# A nanobody against an Fe-S metabolism associated domain protein

The surface this nanobody covers is largely helical, with hydrophobic side chains, exposed backbone carbonyls and glutamates lying close together. The target is an Fe-S metabolism associated domain protein from Microbacteriaceae, possibly one domain of a longer chain.

Target sequence: MEECQSPVFMFVEVVDGDVHVHAQAPAEAPTSRGFASILAQGLEGLPAEEVLAVPDDYPSTIGLDAAVSPLRMRGMTAMLGRVKRQVRERLAG

Starting nanobody: QVQLQESGGGLEQAGDSLRLSCAASGLGFPFRAVGWFRQAPGKEREFVAYITGFVGTTYYTNSVKGRFTISRDNAKNTVYLQMNSLKPEDTAVYYCARLSSTHSRNLVSVVDYWGQGTQVTVSS

Numbering is sequential along each chain and follows no antibody scheme. All structures and changes in binding described here are computational predictions, and none has been measured.

At the start, the binder's CDR1 covers target residues from Ile38 to Leu46 and reaches Val54 and Tyr58. CDR2 sits over target Glu49 to Pro55, while His103 in CDR3 hydrogen-bonds to target Asp18. Each mutant is built on the working design, the best so far, and compared with it.

## CDR1 and CDR2 around target Val54 and Glu50

The first mutant combines F31M, G53R and F54K. The binder's Phe31 lies against target Gly42, Leu43, Leu46, Val54 and Tyr58, and its Gly53 grazes Glu50. Binder Phe54 covers target Ala53, Val54 and Pro55, with a backbone hydrogen bond to Glu50. This mutant is expected to bind far more weakly than the working design. It has no reliable pose, plausibly because both rings are lost from a largely nonpolar surface.

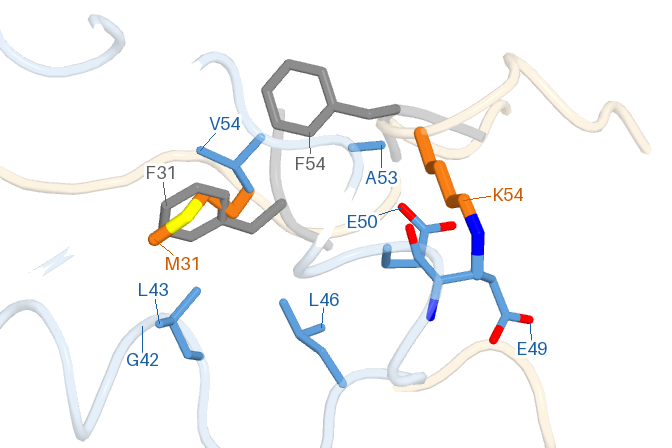
F54K and F31M near target Gly42, Leu43, Leu46, Glu50 and Val54, with old side chains gray, new ones orange and target residues blue. Throughout, dashed lines are the polar contacts of just the one model drawn; the description keeps to bonds found in a majority of the models.

T52N and G53S alter binder Thr52, which hydrogen-bonds to target Glu50, and the glycine beside it. The prediction is a large regression, and the binding mode is uncertain. Asparagine can donate a hydrogen bond too, so the trouble may be its geometry, or the side chain added at 53.

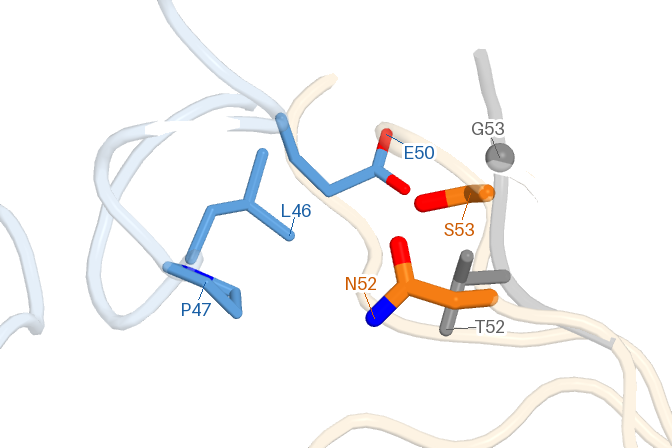
T52N and G53S laid onto the earlier pose, beside target Leu46, Pro47 and Glu50.

L27K and T52R replace binder Leu27, which rests on target Ile38, and the threonine bonded to Glu50. Relative to the working design, the pair makes a poorer predicted binder, with no dependable placement. Arginine complements glutamate in charge but may be too long here, and lysine is a poor partner for isoleucine.

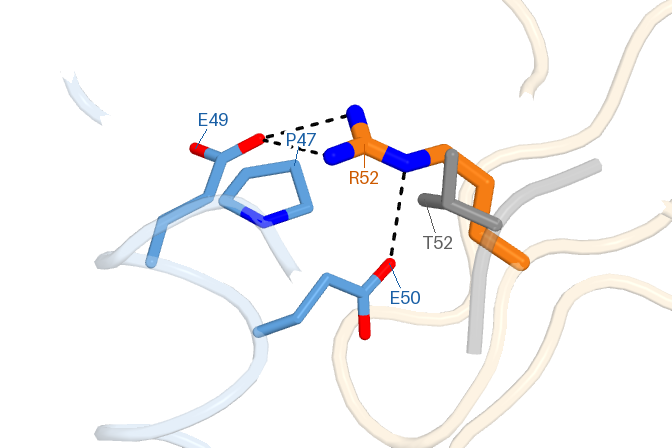
T52R beside target Pro47, Glu49 and Glu50.

T52P, F54M and G56K all fall in CDR2, where Thr52 and the Phe54 backbone bond to target Glu50 and Gly56 only brushes it. Computed affinity stands below that of the working design, and the pose is unresolved. Proline removes the hydroxyl and restricts the backbone, while methionine lacks the ring that covers target Ala53 to Pro55. Either could be responsible.

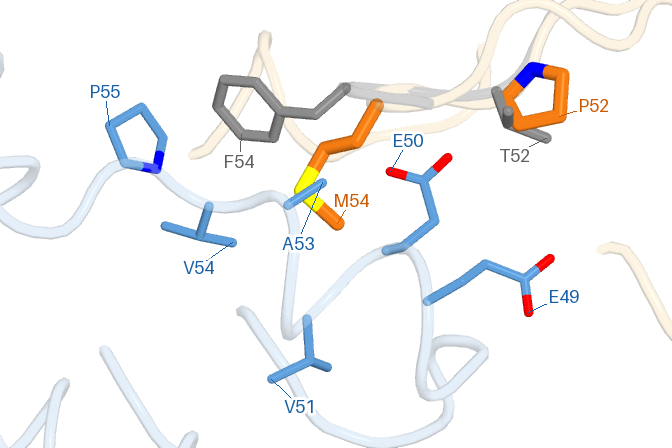
F54M and T52P laid onto the earlier pose, near target Glu50, Ala53, Val54 and Pro55.

L27N, F31Y and G53S change the binder's leucine on target Ile38, its ring among Leu43, Leu46 and Val54, and its glycine by Glu50. Together they sharply weaken predicted affinity and leave no credible pose. Each adds a polar group, and the first two may be costly to bury against hydrocarbon.

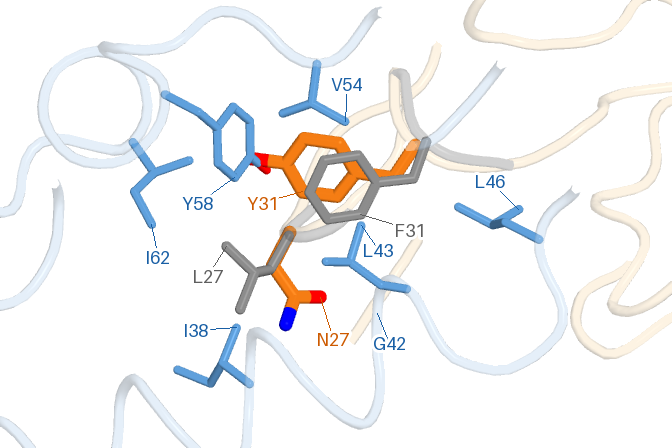
F31Y and L27N laid onto the earlier pose, near target Ile38, Leu43, Leu46, Val54 and Tyr58.

F31W and G53E enlarge that same ring and put an acid in place of the glycine by target Glu50. The computed result is probably a worse binder, whose position cannot be fixed. Tryptophan may overfill the site, and the two glutamates may repel each other.

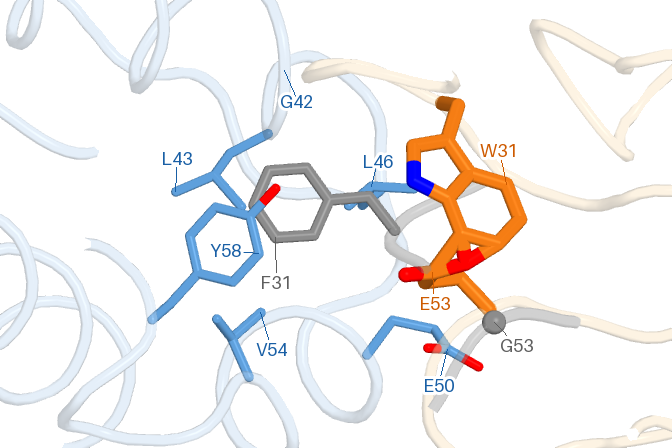
F31W and G53E laid onto the earlier pose, near target Leu43, Leu46, Glu50, Val54 and Tyr58.

F31S, R32K and V55Y span both loops. Next to the Phe31 ring, binder Arg32 hydrogen-bonds to the backbone of target Gln41, Gly42 and Glu44 and leans on Leu46. Binder Val55 lies on target Glu49 and Glu50, its backbone bonded to the latter. Much weaker binding is predicted, with no trustworthy pose. Serine would leave the hydrophobic patch uncovered, though the other changes may contribute.

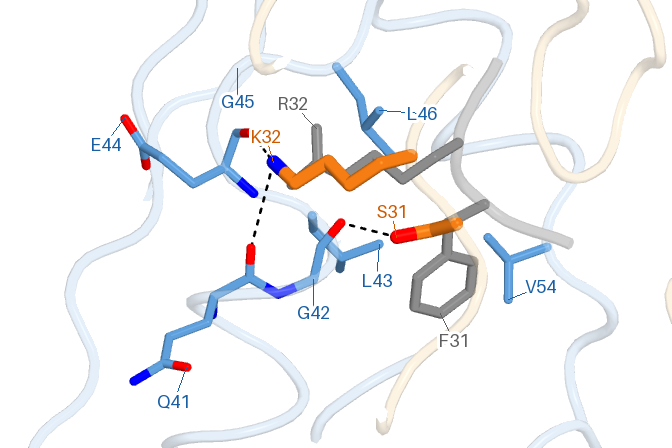
R32K and F31S near target Gln41, Gly42, Glu44, Leu46 and Val54.

G56K now appears alone, at the binder glycine that skims target Glu50. It registers as a predicted improvement and becomes the working design. Lys56 also makes only marginal contact with Glu50, and the bond from binder His103 to target Asp18 disappears, so direct contacts do not explain the gain. A positive charge near an acidic surface may help at longer range.

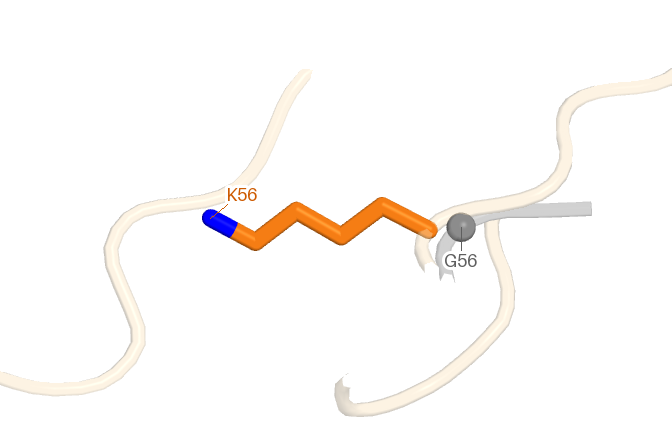
G56K, with no target residue close enough to be drawn.

## CDR1 along target Gln41 to Leu46

P30V, F31H and R32S rewrite consecutive binder residues. Pro30 rests on target Tyr58, Phe31 occupies the hydrophobic patch, and Arg32 bonds to the backbone of Gln41 and Glu44. Compared with the working design, this is a far poorer binder in the model, and its pose is undetermined. Histidine is more polar than phenylalanine, and serine is probably too short to reach the target's carbonyls.

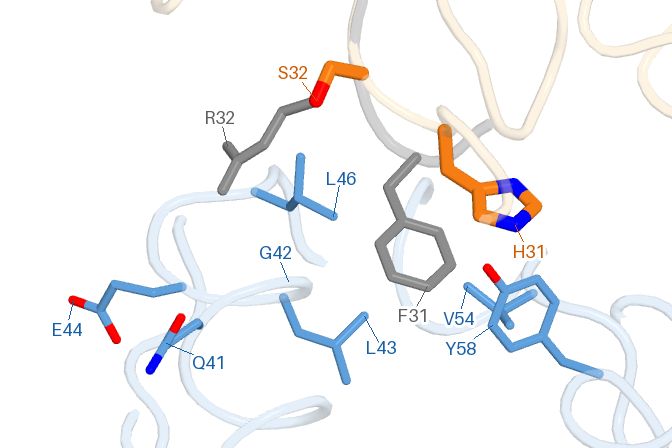
F31H and R32S laid onto the earlier pose, near target Gln41, Glu44, Leu46, Val54 and Tyr58.

G28L, R32K and V34M pair a change at that same arginine with changes at binder Gly28 and Val34, neither of which keeps a steady contact. Predicted affinity rises above that of the working design, and all three are carried forward. Leu28 now lies against target Gln41. Lys32 keeps the bond to the Gln41 backbone but loses Glu44 and Leu46, and Met34 stays off the target. The added leucine packing is a plausible cause, though it is not isolated.

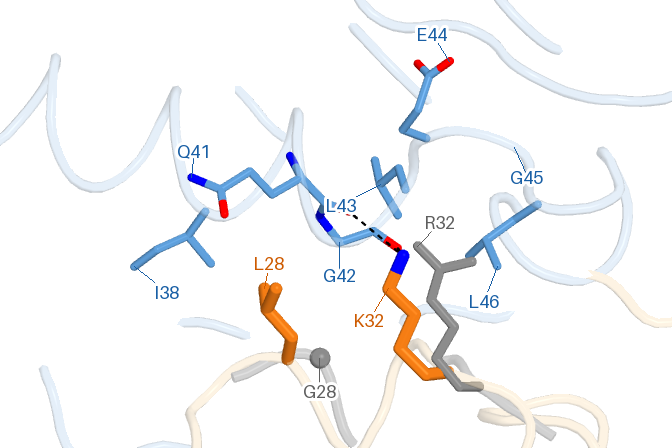
R32K and G28L near target Ile38, Gln41, Gly42, Glu44 and Leu46.

K32R and S101T change the binder lysine bonded to target Gln41 and a CDR3 serine with no lasting contact. The pair improves computed affinity, giving a new working design. Arg32 bonds to the backbone of Gln41 and Gly42 and packs against Gly42, binder Phe31 picks up contact with Leu46, and Thr101 remains clear of the target. A snugger CDR1 may account for the gain.

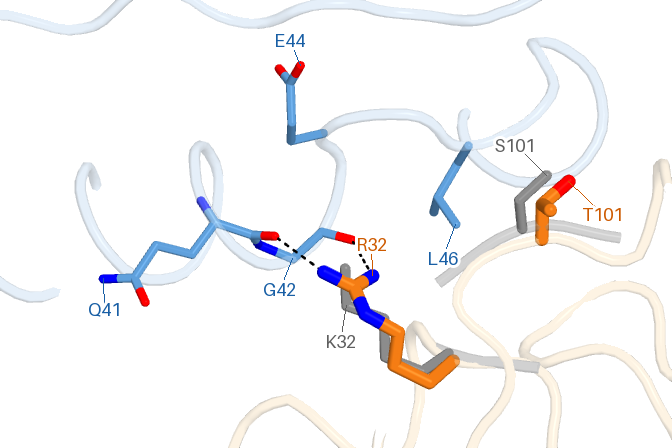
K32R and S101T, with target Gln41, Gly42, Glu44 and Leu46.

P30V, R32K and N106D involve the binder proline, now only grazing target Tyr58, the arginine on Gln41 and Gly42, and a CDR3 asparagine with no steady contact. The model suggests a better binder, and all three changes are kept. Lys32 holds its predecessor's contacts and adds a bond to the Glu44 backbone, while Val30 and Asp106 contribute little directly.

Elsewhere, binder Thr52 packs against target Glu50, the Gly53 backbone bonds to it, and His103 regains Asp18. Binder Phe31 loses Leu46, and Phe54 loses a contact with Tyr58. Since swaps in both directions at 32 accompany predicted gains, the seating of the loops may matter more than the choice between lysine and arginine.

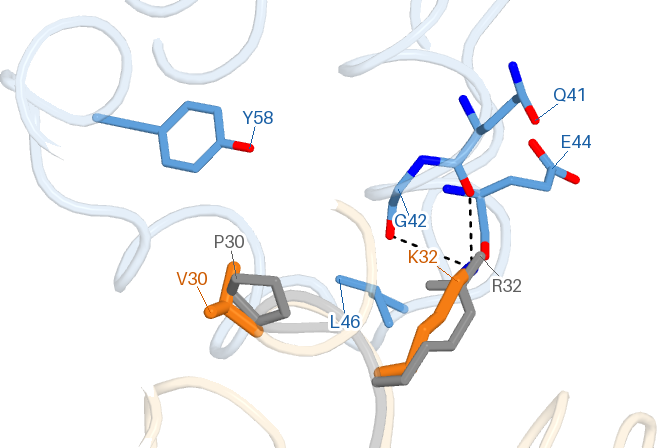
R32K and P30V near target Gln41, Gly42, Glu44, Leu46 and Tyr58.

## CDR2 at target Glu50, and the edges of the interface

T52I alone replaces the binder threonine that both bonds to and packs against target Glu50. The mutant is expected to bind far more weakly, and no convincing pose emerges. Isoleucine keeps the branched shape but is larger and has no hydroxyl. Together with the asparagine, arginine and proline mutants, this suggests a need for a short, precisely placed hydrogen-bond donor.

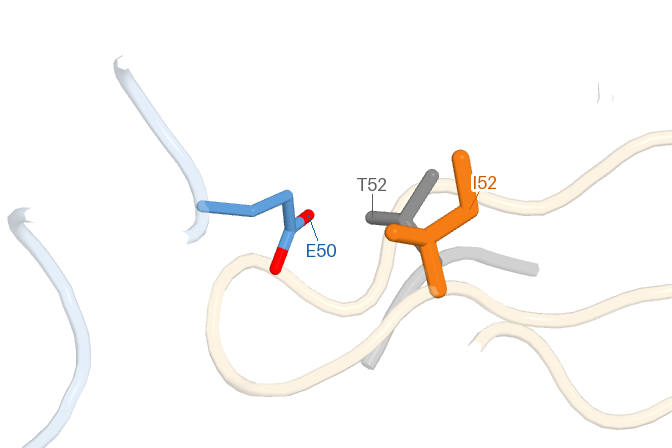
T52I beside target Glu50.

G53L and V55A alter binder residues whose backbones bond to target Glu50, with the valine also lying on Glu49 and Glu50. The prediction is a steep regression, although the new residues retain those contacts. Binder Phe29 gains target Ile38, Val30 and Phe54 engage Tyr58, and Leu28 leaves Gln41. The contacts offer no clear explanation, but a side chain at 53 may strain the loop, and alanine offers less packing surface.

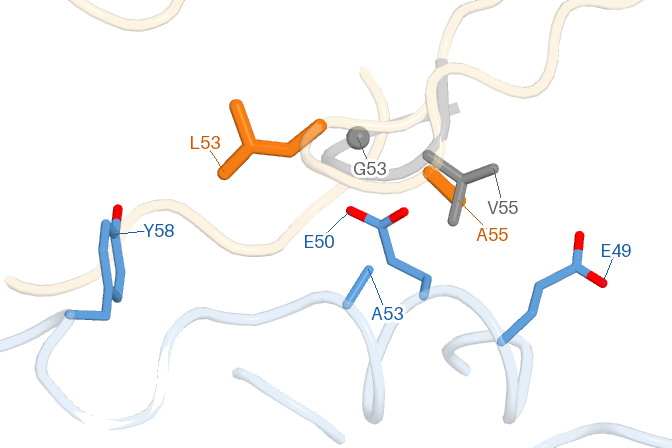
V55A and G53L near target Glu49, Glu50, Ala53 and Tyr58.

L28I and K56I change the binder leucine on target Gln41 and the lysine at the fringe of Glu50. Against the working design, they make a much poorer predicted binder. Ile28 actually reaches more of the target, touching Ile38, Gln41 and Gly42, and Ile56 still skims Glu50. Losing the positive charge is a possible cause, consistent with G56K alone, but the branching at 28 could also matter.

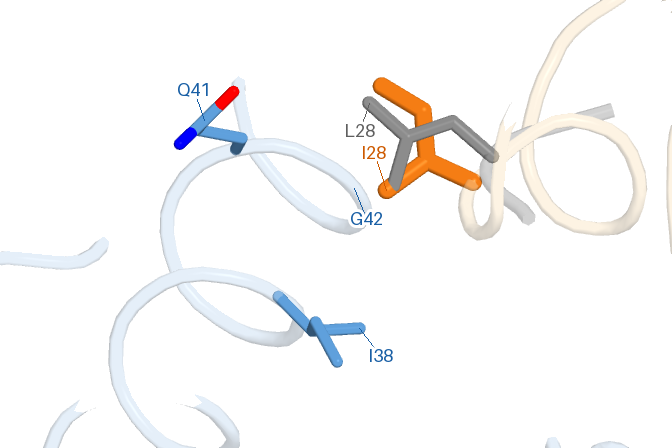
L28I near target Ile38, Gln41 and Gly42.

T102I, H103R and D106N lie in CDR3, where His103 bonds to target Asp18 and the other two make no steady contact. Modelled affinity stands about level with that of the working design, which stays in place. Arg103 packs against Asp18, forms a salt bridge with it and bonds to the Asp16 backbone. Ile102 brushes target Pro47, and Asn106 stays clear. An exposed salt bridge may barely repay the cost of displacing water.

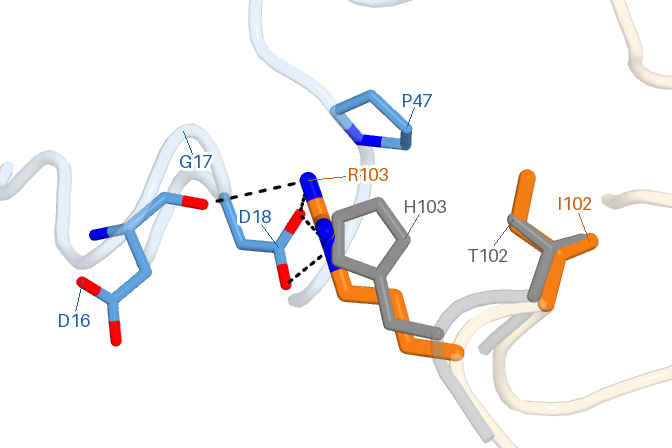
H103R and T102I near target Asp16, Gly17, Asp18 and Pro47.

L28G, K32R and K56G restore starting residues at the binder's leucine on target Gln41, its lysine on the Gln41, Gly42 and Glu44 backbone, and its lysine near Glu50. This greatly weakens predicted affinity. Gly28 has no steady contact, Gly56 grazes Glu50, and Arg32 trades Gly42 for Leu46. Binder Thr52 loses its packing on Glu50 and His103 its bond to Asp18, while Phe54 gains Tyr58. Arginine has served at 32 before, so the lost leucine and the lost charge at 56 are likelier causes.

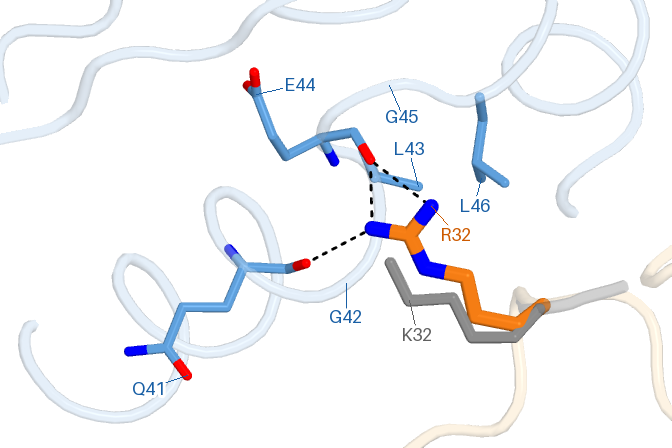
K32R near target Gln41, Gly42, Glu44 and Leu46.

## The loops over target Val54 and Tyr58

V30P, F54P and S100R change the binder valine skimming target Tyr58, the ring on Ala53 to Pro55, and a CDR3 serine without steady contact. The computed verdict is a much worse binder. Pro30 engages target Tyr58 and Ile62, Pro54 moves onto Leu46, Val54 and Tyr58, and Arg100 grazes Glu44 and Gly45. The backbone bonds from binder positions 53 and 54 to Glu50 vanish, and Phe31 shifts from Val54 to Ile62. Proline has no amide hydrogen to donate, which may loosen the hold on Glu50 by more than the new contacts repay.

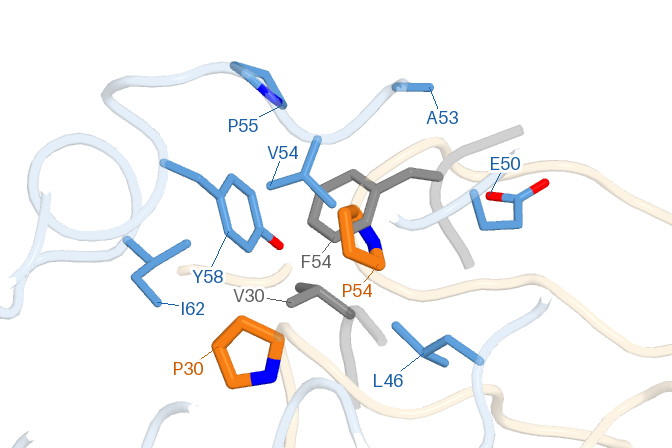
F54P and V30P near target Leu46, Glu50, Val54, Tyr58 and Ile62.

F31Y and T57Y alter the binder ring on target Gly42, Leu43, Val54 and Tyr58, and a threonine that just reaches Glu49. Far weaker binding is expected, and the pose is unreliable. A buried hydroxyl at 31 would fit the earlier tyrosine result, though added bulk at 57 cannot be excluded.

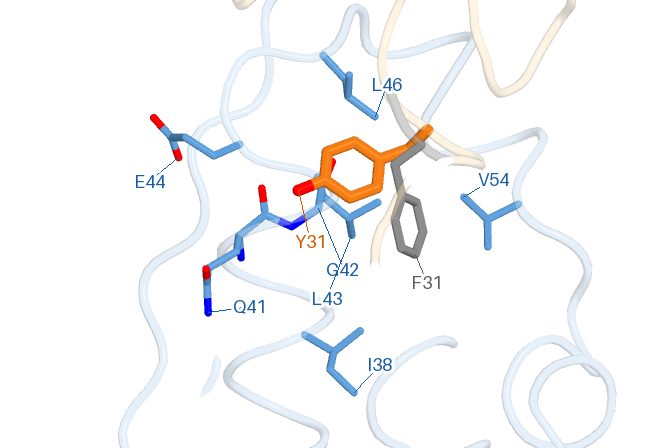
F31Y laid onto the earlier pose, near target Gly42, Leu43, Leu46 and Val54.

## The interface as a whole

The best design is the one reached with P30V, R32K and N106D. It differs from the start by G28L, P30V, R32K, V34M, G56K, S101T and N106D, and is predicted to bind far better, with a confidently modelled interface.

Final nanobody: QVQLQESGGGLEQAGDSLRLSCAASGLLFVFKAMGWFRQAPGKEREFVAYITGFVKTTYYTNSVKGRFTISRDNAKNTVYLQMNSLKPEDTAVYYCARLSTTHSRDLVSVVDYWGQGTQVTVSS

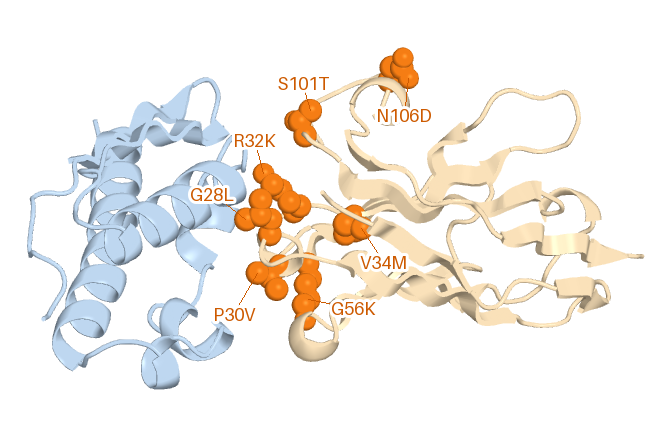
The final complex, with the target pale blue, the binder pale orange and side chains that differ from the start as orange spheres.

The predictions favor phenylalanine at binder positions 31 and 54, the first on target Gly42, Leu43, Val54 and Tyr58 and the second on Ala53 to Pro55. Every mutant replacing either ring fares worse, although always alongside other changes. Position 32 suits a long, basic donor, lysine or arginine, directed at the target backbone around Gln41 to Glu44. Leucines at 27 and 28 line the edge, ending up on target Ile62 and Gln41 respectively.

At target Glu50, the model prefers the binder's Thr52 hydroxyl and backbone bonds from Gly53, Phe54 and Val55, with Lys56 nearby. Thr52 and Lys56 have the clearest support, since each is tested by a single change. CDR3 looks more tolerant, accepting histidine or arginine opposite target Asp18.

The predictions argue against polar or oversized residues at binder position 31, replacing Thr52, adding a side chain at 53, proline at 52 or 54, and removing the charge at 56. They also give little reason to pursue extra contacts at the expense of the hydrogen bonds around Glu50.